The target was a protein of the carboxymuconolactone decarboxylase family from Actinomycetes. Its binding site comprised two helical stretches and the short turn between them.

Target sequence: MLSTGPDAAPSPLPAHVAAQADELDPHFGEYLRLQSRMRSVSGPGTLTVRERAFATMSVDVHYQTLEESFEVHVRRALGAGATEQDVRAVLRFNAQFGTTRAWRAWKALNALLVTA

Starting binder, 64 residues: MTLREKVKAVIRAALINDDRPVEVVLAKIREAAAEIAKAMGEEPFSDDEVRALFWEVFKEEGLQ

Folding the sequences together gives this model.
């Protein structure tokens, strides 16, 4: 389970995650470090944790990856201060790109929130 | 079945089967709803009423 950032910039890549990735493939470990640095940038012209979570939720809707990945991204949004209404608004917004996919994401969110 | 119930059934089928942008799907639902109302001899729902009914059905947890 990935830790959600509370109300600050995301943490650097945890050392144990980096070590596991390096054991699989050192190039993959390096890509994860680069990705982690992208999440650490802040200030004008960058995305907040909340904005990044909403963006990745929209990608989940598009690809219909509505299981563990979607749960992680929703929990990141909530941990960054988004309300349930905000998260639902993201899903409704995505109906303009595909009605059935947005509706299935809505159902997935309902299932996630019931188990909370 | 009431007009409302028949139109809700059309909406449920669209949610499962019609992955086009929502405004395109709403236009088709409005056309179907008007045809159903005509066949039943009833006043058709307005565009706003069809939209509201769509989002009502959209929000319902799973088709039961």
């Amino acid at each position: 389970m990935l830790s959600t950032g509370p109300d600050a910039a995301p943490s650097p890549l945890p050392a144990h995650v980096a070590a596991q990735a390096d054991e699989l493939d050192p190039h993959f470990g390096e890509y994860l470090r680069l990705q982690s640095r992208m999440r650490s940038v802040s200030g004008p012209g960058t995305l907040t944790v909340r904005e990044r979570a909403f963006a990745t939720m929209s990608v989940d809707v598009h690809y219909q990856t509505l299981e563990e990945s979607f749960e992680v991204h929703v929990r990141r949004a909530l941990g960054a201060g988004a309300t349930e209404q905000d998260v639902r608004a993201v899903l409704r917004f995505n109906a303009q790109f595909g009605t059935t996919r947005a509706w299935r994401a809505w159902k997935a969110l309902n299932a996630l929130l019931v188990t909370a | 079945m009431t007009l409302r119930e028949k139109v809700k059934a059309v909406i449920r089928a669209a949610l499962i089967n019609d992955d086009r942008p929502v405004e395109v799907v709403l236009a088709k639902i409005r056309e179907a709803a008007a045809e159903i109302a005509k066949a039943m001899g009833e006043e058709p729902f307005s565009d706003d009423e069809v939209r509201a009914l769509f989002w009502e059905v959209f929000k319902e947890e799973g088709l039961q």

At the turn, the binder's D19 formed a salt bridge with target R101 and hydrogen bonds to the backbone of T99, T100 and R101. On either side, the binder's helices lay against target R92, A95, W103 and W106. Nothing was measured experimentally; all structures and binding effects were computational predictions. Each design was made from, and compared with, the best one so far, called the incumbent.

## Design 1: P21D and F58Y

With P21D and F58Y, the binder was predicted to bind far more weakly. Its loop residue P21 had only grazed target A95, Q96 and T99, whereas F58, in helix 3, had nestled against A102, W103 and W106. No reliable pose emerged. The added hydroxyl may have suited that nonpolar patch poorly, or losing proline may have loosened the loop.

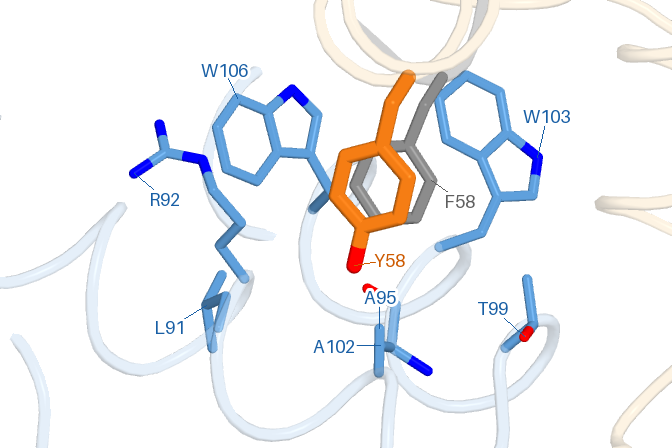
F58Y, with the old side chain in gray, the new in orange, and target residues including A102, W103 and W106 in blue. Each close-up shows one of several predicted models, with close polar atoms joined by dashes; only those that persist from model to model count as bonds in the text.

## Design 2: K59E

The K59E mutant was predicted to bind more tightly and became the incumbent. In helix 3, K59 had rested against target W106. Glutamate kept that contact and added a salt bridge to target R92, so the gain probably came from placing a negative charge, instead of a positive one, near the arginine.

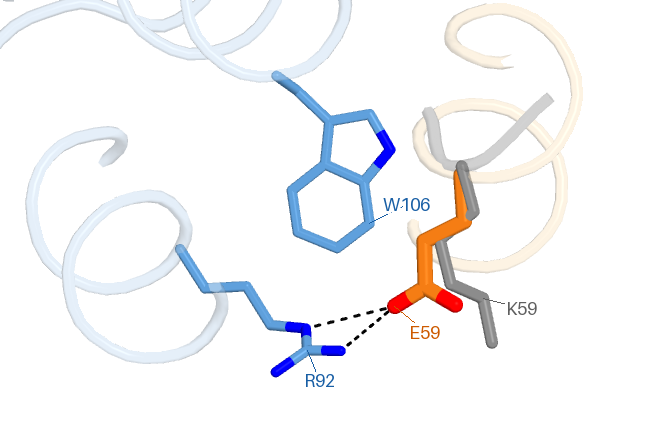
K59E beside target R92 and W106.

## Design 3: F58E

F58E gave a design predicted to bind much more weakly, with no dependable pose. The mutation replaced the ring that had met target A102, W103 and W106 with a carboxylate, which was probably costly to bury against so hydrophobic a surface.

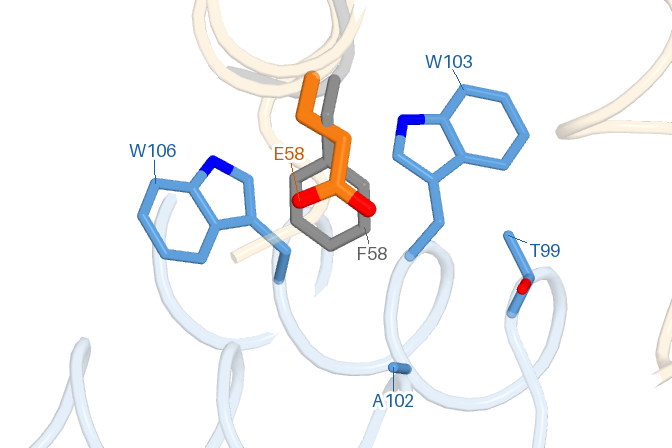
F58E, superimposed on the earlier pose, with target T99, A102, W103 and W106.

## Design 4: A9E and G62D

The binder carrying A9E and G62D was predicted to bind more tightly, and both mutations were kept. Position 9, in helix 1, had no persistent target contact before or after. In the terminal loop, D62 gave up the backbone hydrogen bond from G62 to target N110, and the one from binder F58 to target W103 also disappeared. These contacts did not explain the gain.

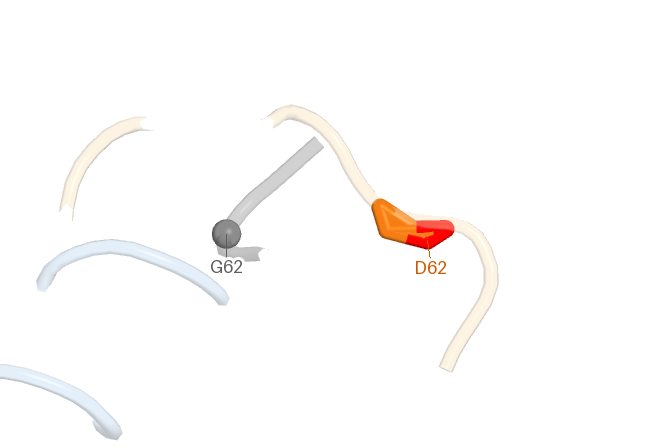
G62D, with the old binder superimposed on the new pose and no target residue near enough to draw.

## Design 5: W55Q

After W55Q, the binder was predicted to bind far more weakly. W55, in helix 3, had lain against target R92, while glutamine found no lasting contact. A broad indole ring makes a good partner for arginine, and the smaller amide apparently could not replace it.

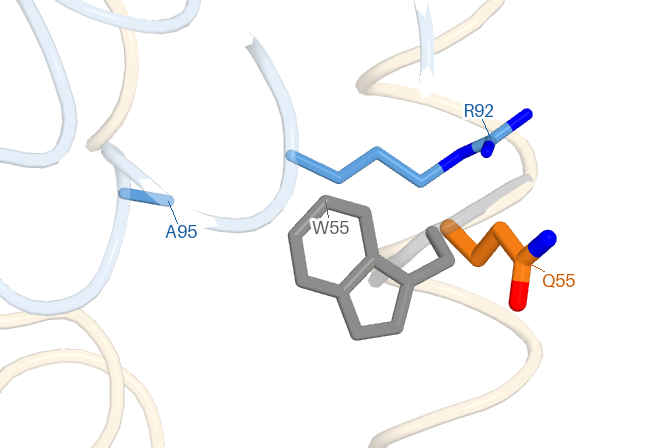
W55Q near target R92 and A95.

## Design 6: D19E and F58Y

Combining D19E with F58Y produced a binder predicted to bind much more weakly. It could not be placed reliably on the target. In the loop, D19 had engaged the target's turn from G98 to R101, and an extra methylene may have misaligned its hydrogen bonds. However, F58Y had also accompanied the loss in design 1, so the cause remained unresolved.

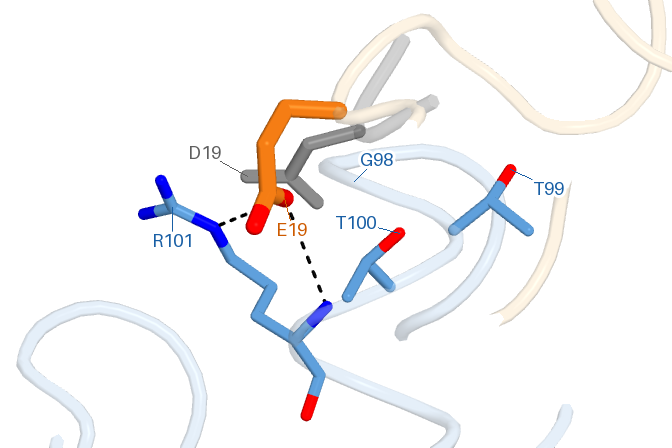
D19E at target G98, T99, T100 and R101.

## Design 7: F58A and E59M

The F58A and E59M double mutant was predicted to bind far more weakly, and its pose was uncertain. Alanine removed the ring that had touched both target W103 and W106, while methionine removed the charge paired with R92. Either change in helix 3 could have mattered.

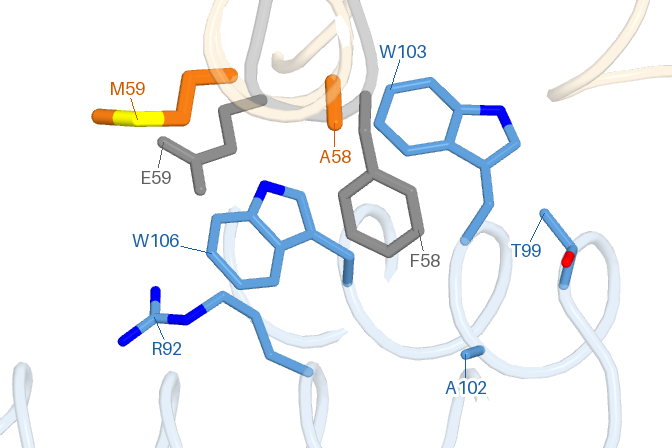
F58A and E59M with target R92, A102, W103 and W106.

## Design 8: L15F and P21F

With L15F and P21F together, the design was predicted to bind much more weakly. L15, in helix 1, had touched target W103 and made a backbone hydrogen bond to T100; P21 had merely brushed the turn. Two larger rings may have crowded the interface, but no trustworthy pose was available to show this.

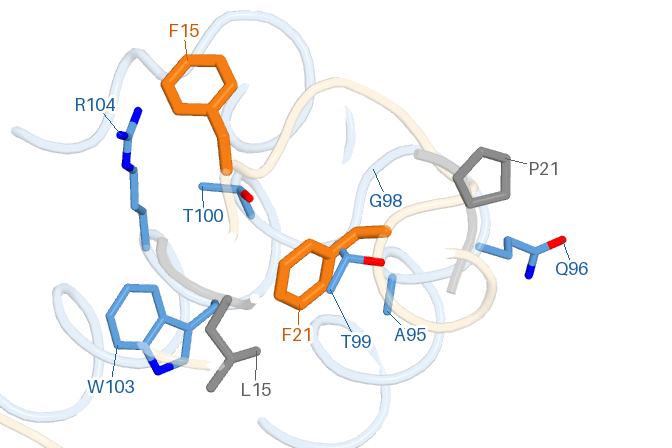
L15F and P21F, overlaid on the earlier pose, with target residues including A95, Q96, T99, T100 and W103.

## Design 9: E59D

The E59D variant was predicted to bind more weakly. Aspartate still touched target W106 and now hydrogen-bonded to it, and binder V22 gained contact with target Q96, but the salt bridge to R92 was lost. Since the charge was unchanged, glutamate's longer reach seemed to be what counted.

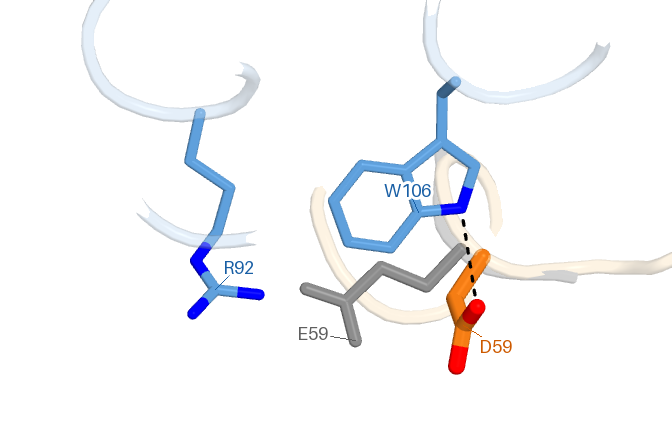
E59D beside target R92 and W106.

## Design 10: R20I and F54Y

R20I and F54Y yielded a design predicted to bind far more weakly, without a reliable pose. The binder's loop residue R20 had formed backbone hydrogen bonds with target T99, against which F54 of helix 3 had also leaned. A branched isoleucine might have distorted the loop, or the tyrosine hydroxyl might have disturbed the packing.

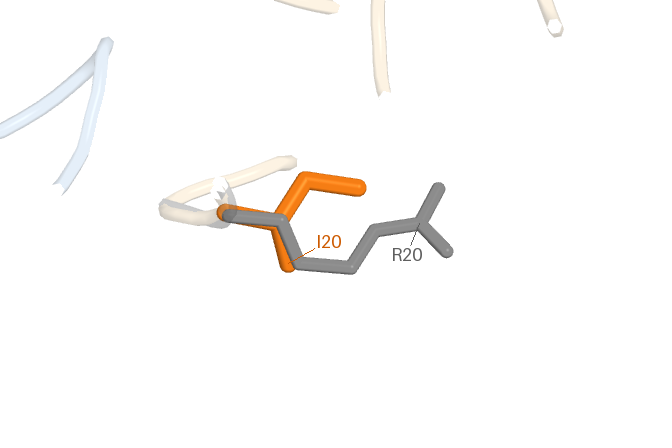
R20I, with no target residue close enough to draw.

## Design 11: F58M and E59D

Paired, F58M and E59D left the binder predicted to bind much more weakly. M58 still met target W103 and W106, with a backbone hydrogen bond to the latter, but lost A102. D59 lost the R92 salt bridge and only skimmed W106, while binder V25 gained contact with target T99. The loss exceeded that of E59D alone, suggesting that flexible methionine filled the patch less well than phenylalanine.

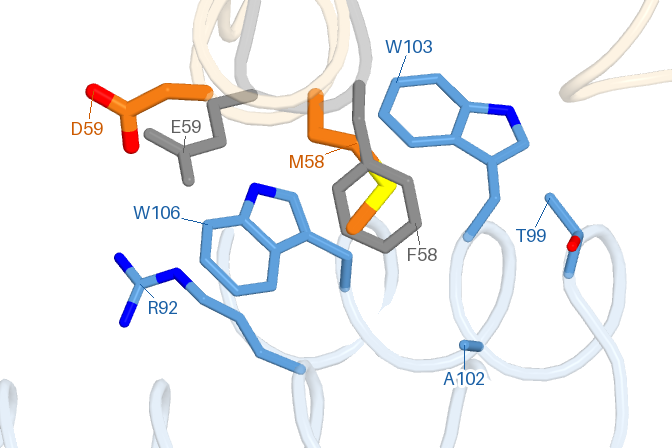
F58M and E59D with target R92, A102, W103 and W106.

## Design 12: I16K and E61D

With I16K and E61D, the design was predicted to bind more tightly and became the incumbent. In helix 1, K16 lay against target W103 as isoleucine had, while loop residue D61 lost the glancing contact of E61 with target N110. Lysine can sit favorably against an aromatic ring, but no new contact explained the gain, and neither mutation was tested alone.

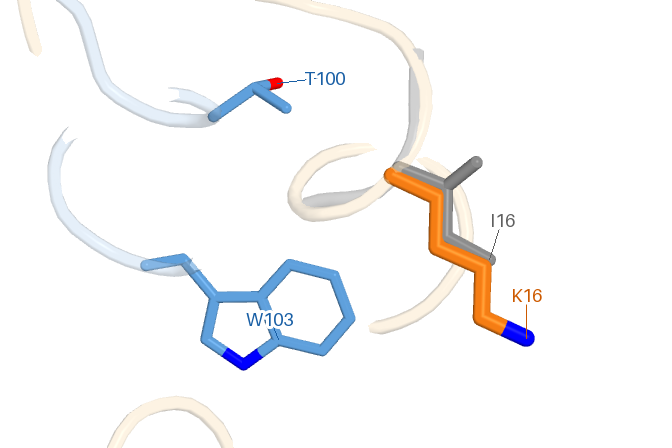
I16K near target T100 and W103.

## Design 13: L15Q and R20S

The binder bearing L15Q and R20S was predicted to bind more weakly. Q15 retained the contacts with target T100 and W103, S20 retained the backbone bonds with T99, and binder D62 even gained a salt bridge to target K107. The contacts thus offered no clear cause, although polar glutamine may have been a poorer neighbor for tryptophan.

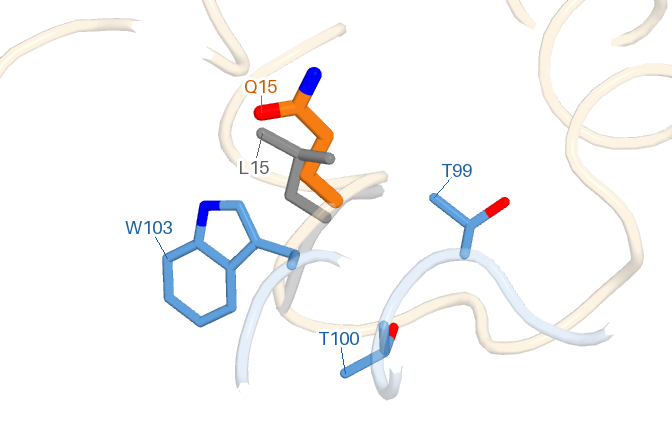
L15Q with target T99, T100 and W103.

## Design 14: L15F

On its own, L15F gave a binder predicted to bind far more weakly. Phenylalanine preserved leucine's contacts with target T100 and W103 and additionally touched T99. More contact did not mean a better fit, perhaps because the rigid ring strained the surrounding interface.

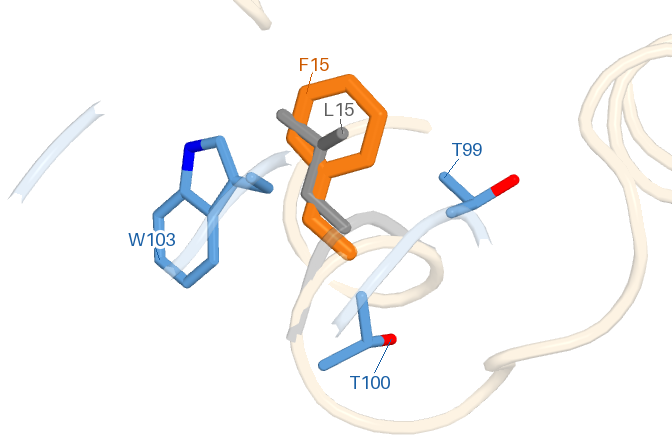
L15F beside target T99, T100 and W103.

## Design 15: L15W

The L15W mutant was predicted to bind much more weakly and had no dependable pose. As with phenylalanine, the space leucine had occupied beside target T100 and W103 seemed ill suited to a bulky aromatic group.

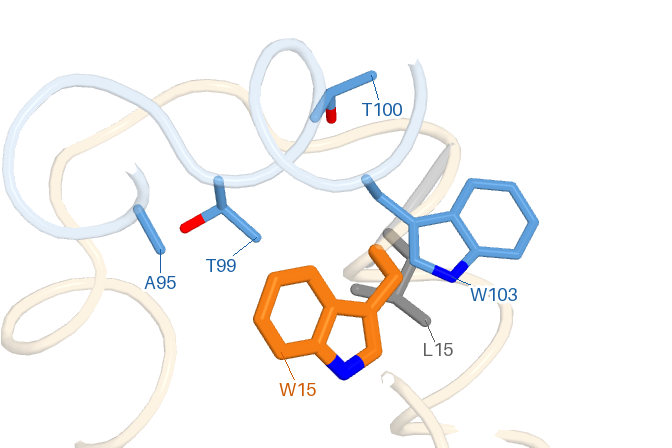
L15W with target A95, T99, T100 and W103.

## Design 16: L15I and E59D

L15I with E59D produced a design predicted to bind far more weakly. I15 kept the contacts with target T100 and W103, while D59 exchanged the R92 salt bridge for a hydrogen bond to W106. E59D alone had cost less in an earlier incumbent, hinting that leucine's shape mattered as well as its size.

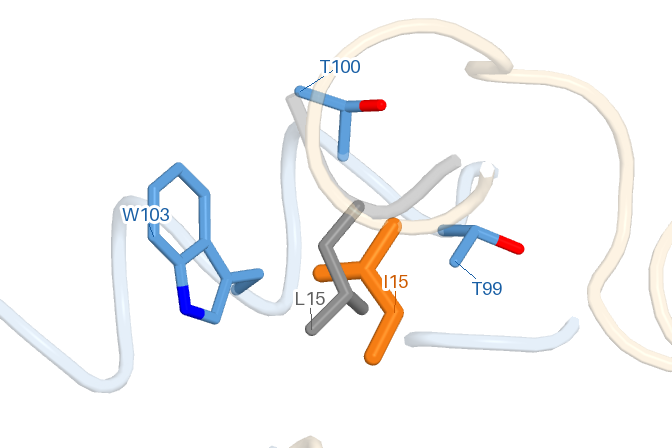
L15I near target T99, T100 and W103.

## What the target favored

Design 12 was the best overall. Carrying A9E, I16K, K59E, E61D and G62D, it had a confidently modelled interface and was predicted to bind far more tightly than the starting binder.

Final sequence: MTLREKVKEVIRAALKNDDRPVEVVLAKIREAAAEIAKAMGEEPFSDDEVRALFWEVFEEDDLQ

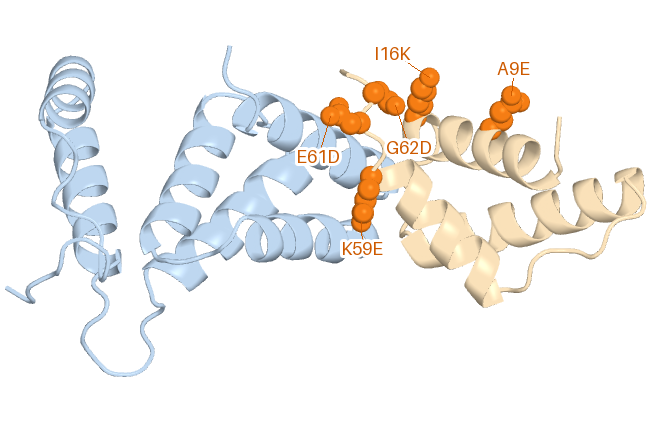
The whole final complex, with the target in pale blue, the binder in pale orange and the mutated side chains as orange spheres.

The predictions favored a binder that held the target's turn with D19 and with backbone hydrogen bonds from L15, D18, R20 and V22, while F54 rested on target T99. Mutations at binder positions 19, 20, 21 and 54 appeared only in unfavorable pairs, so their individual requirements stayed uncertain.

Around that center, the predictions favored phenylalanine at binder position 58 against target A102, W103 and W106, and leucine at 15 beside W103, with lysine accommodated at 16. Target R92 was best served by tryptophan at binder position 55 and by glutamate at 59, an acid long enough to reach it. They argued against aromatic bulk at 15, a negative charge at 58, a smaller polar residue at 55, and lysine or the shorter aspartate at 59.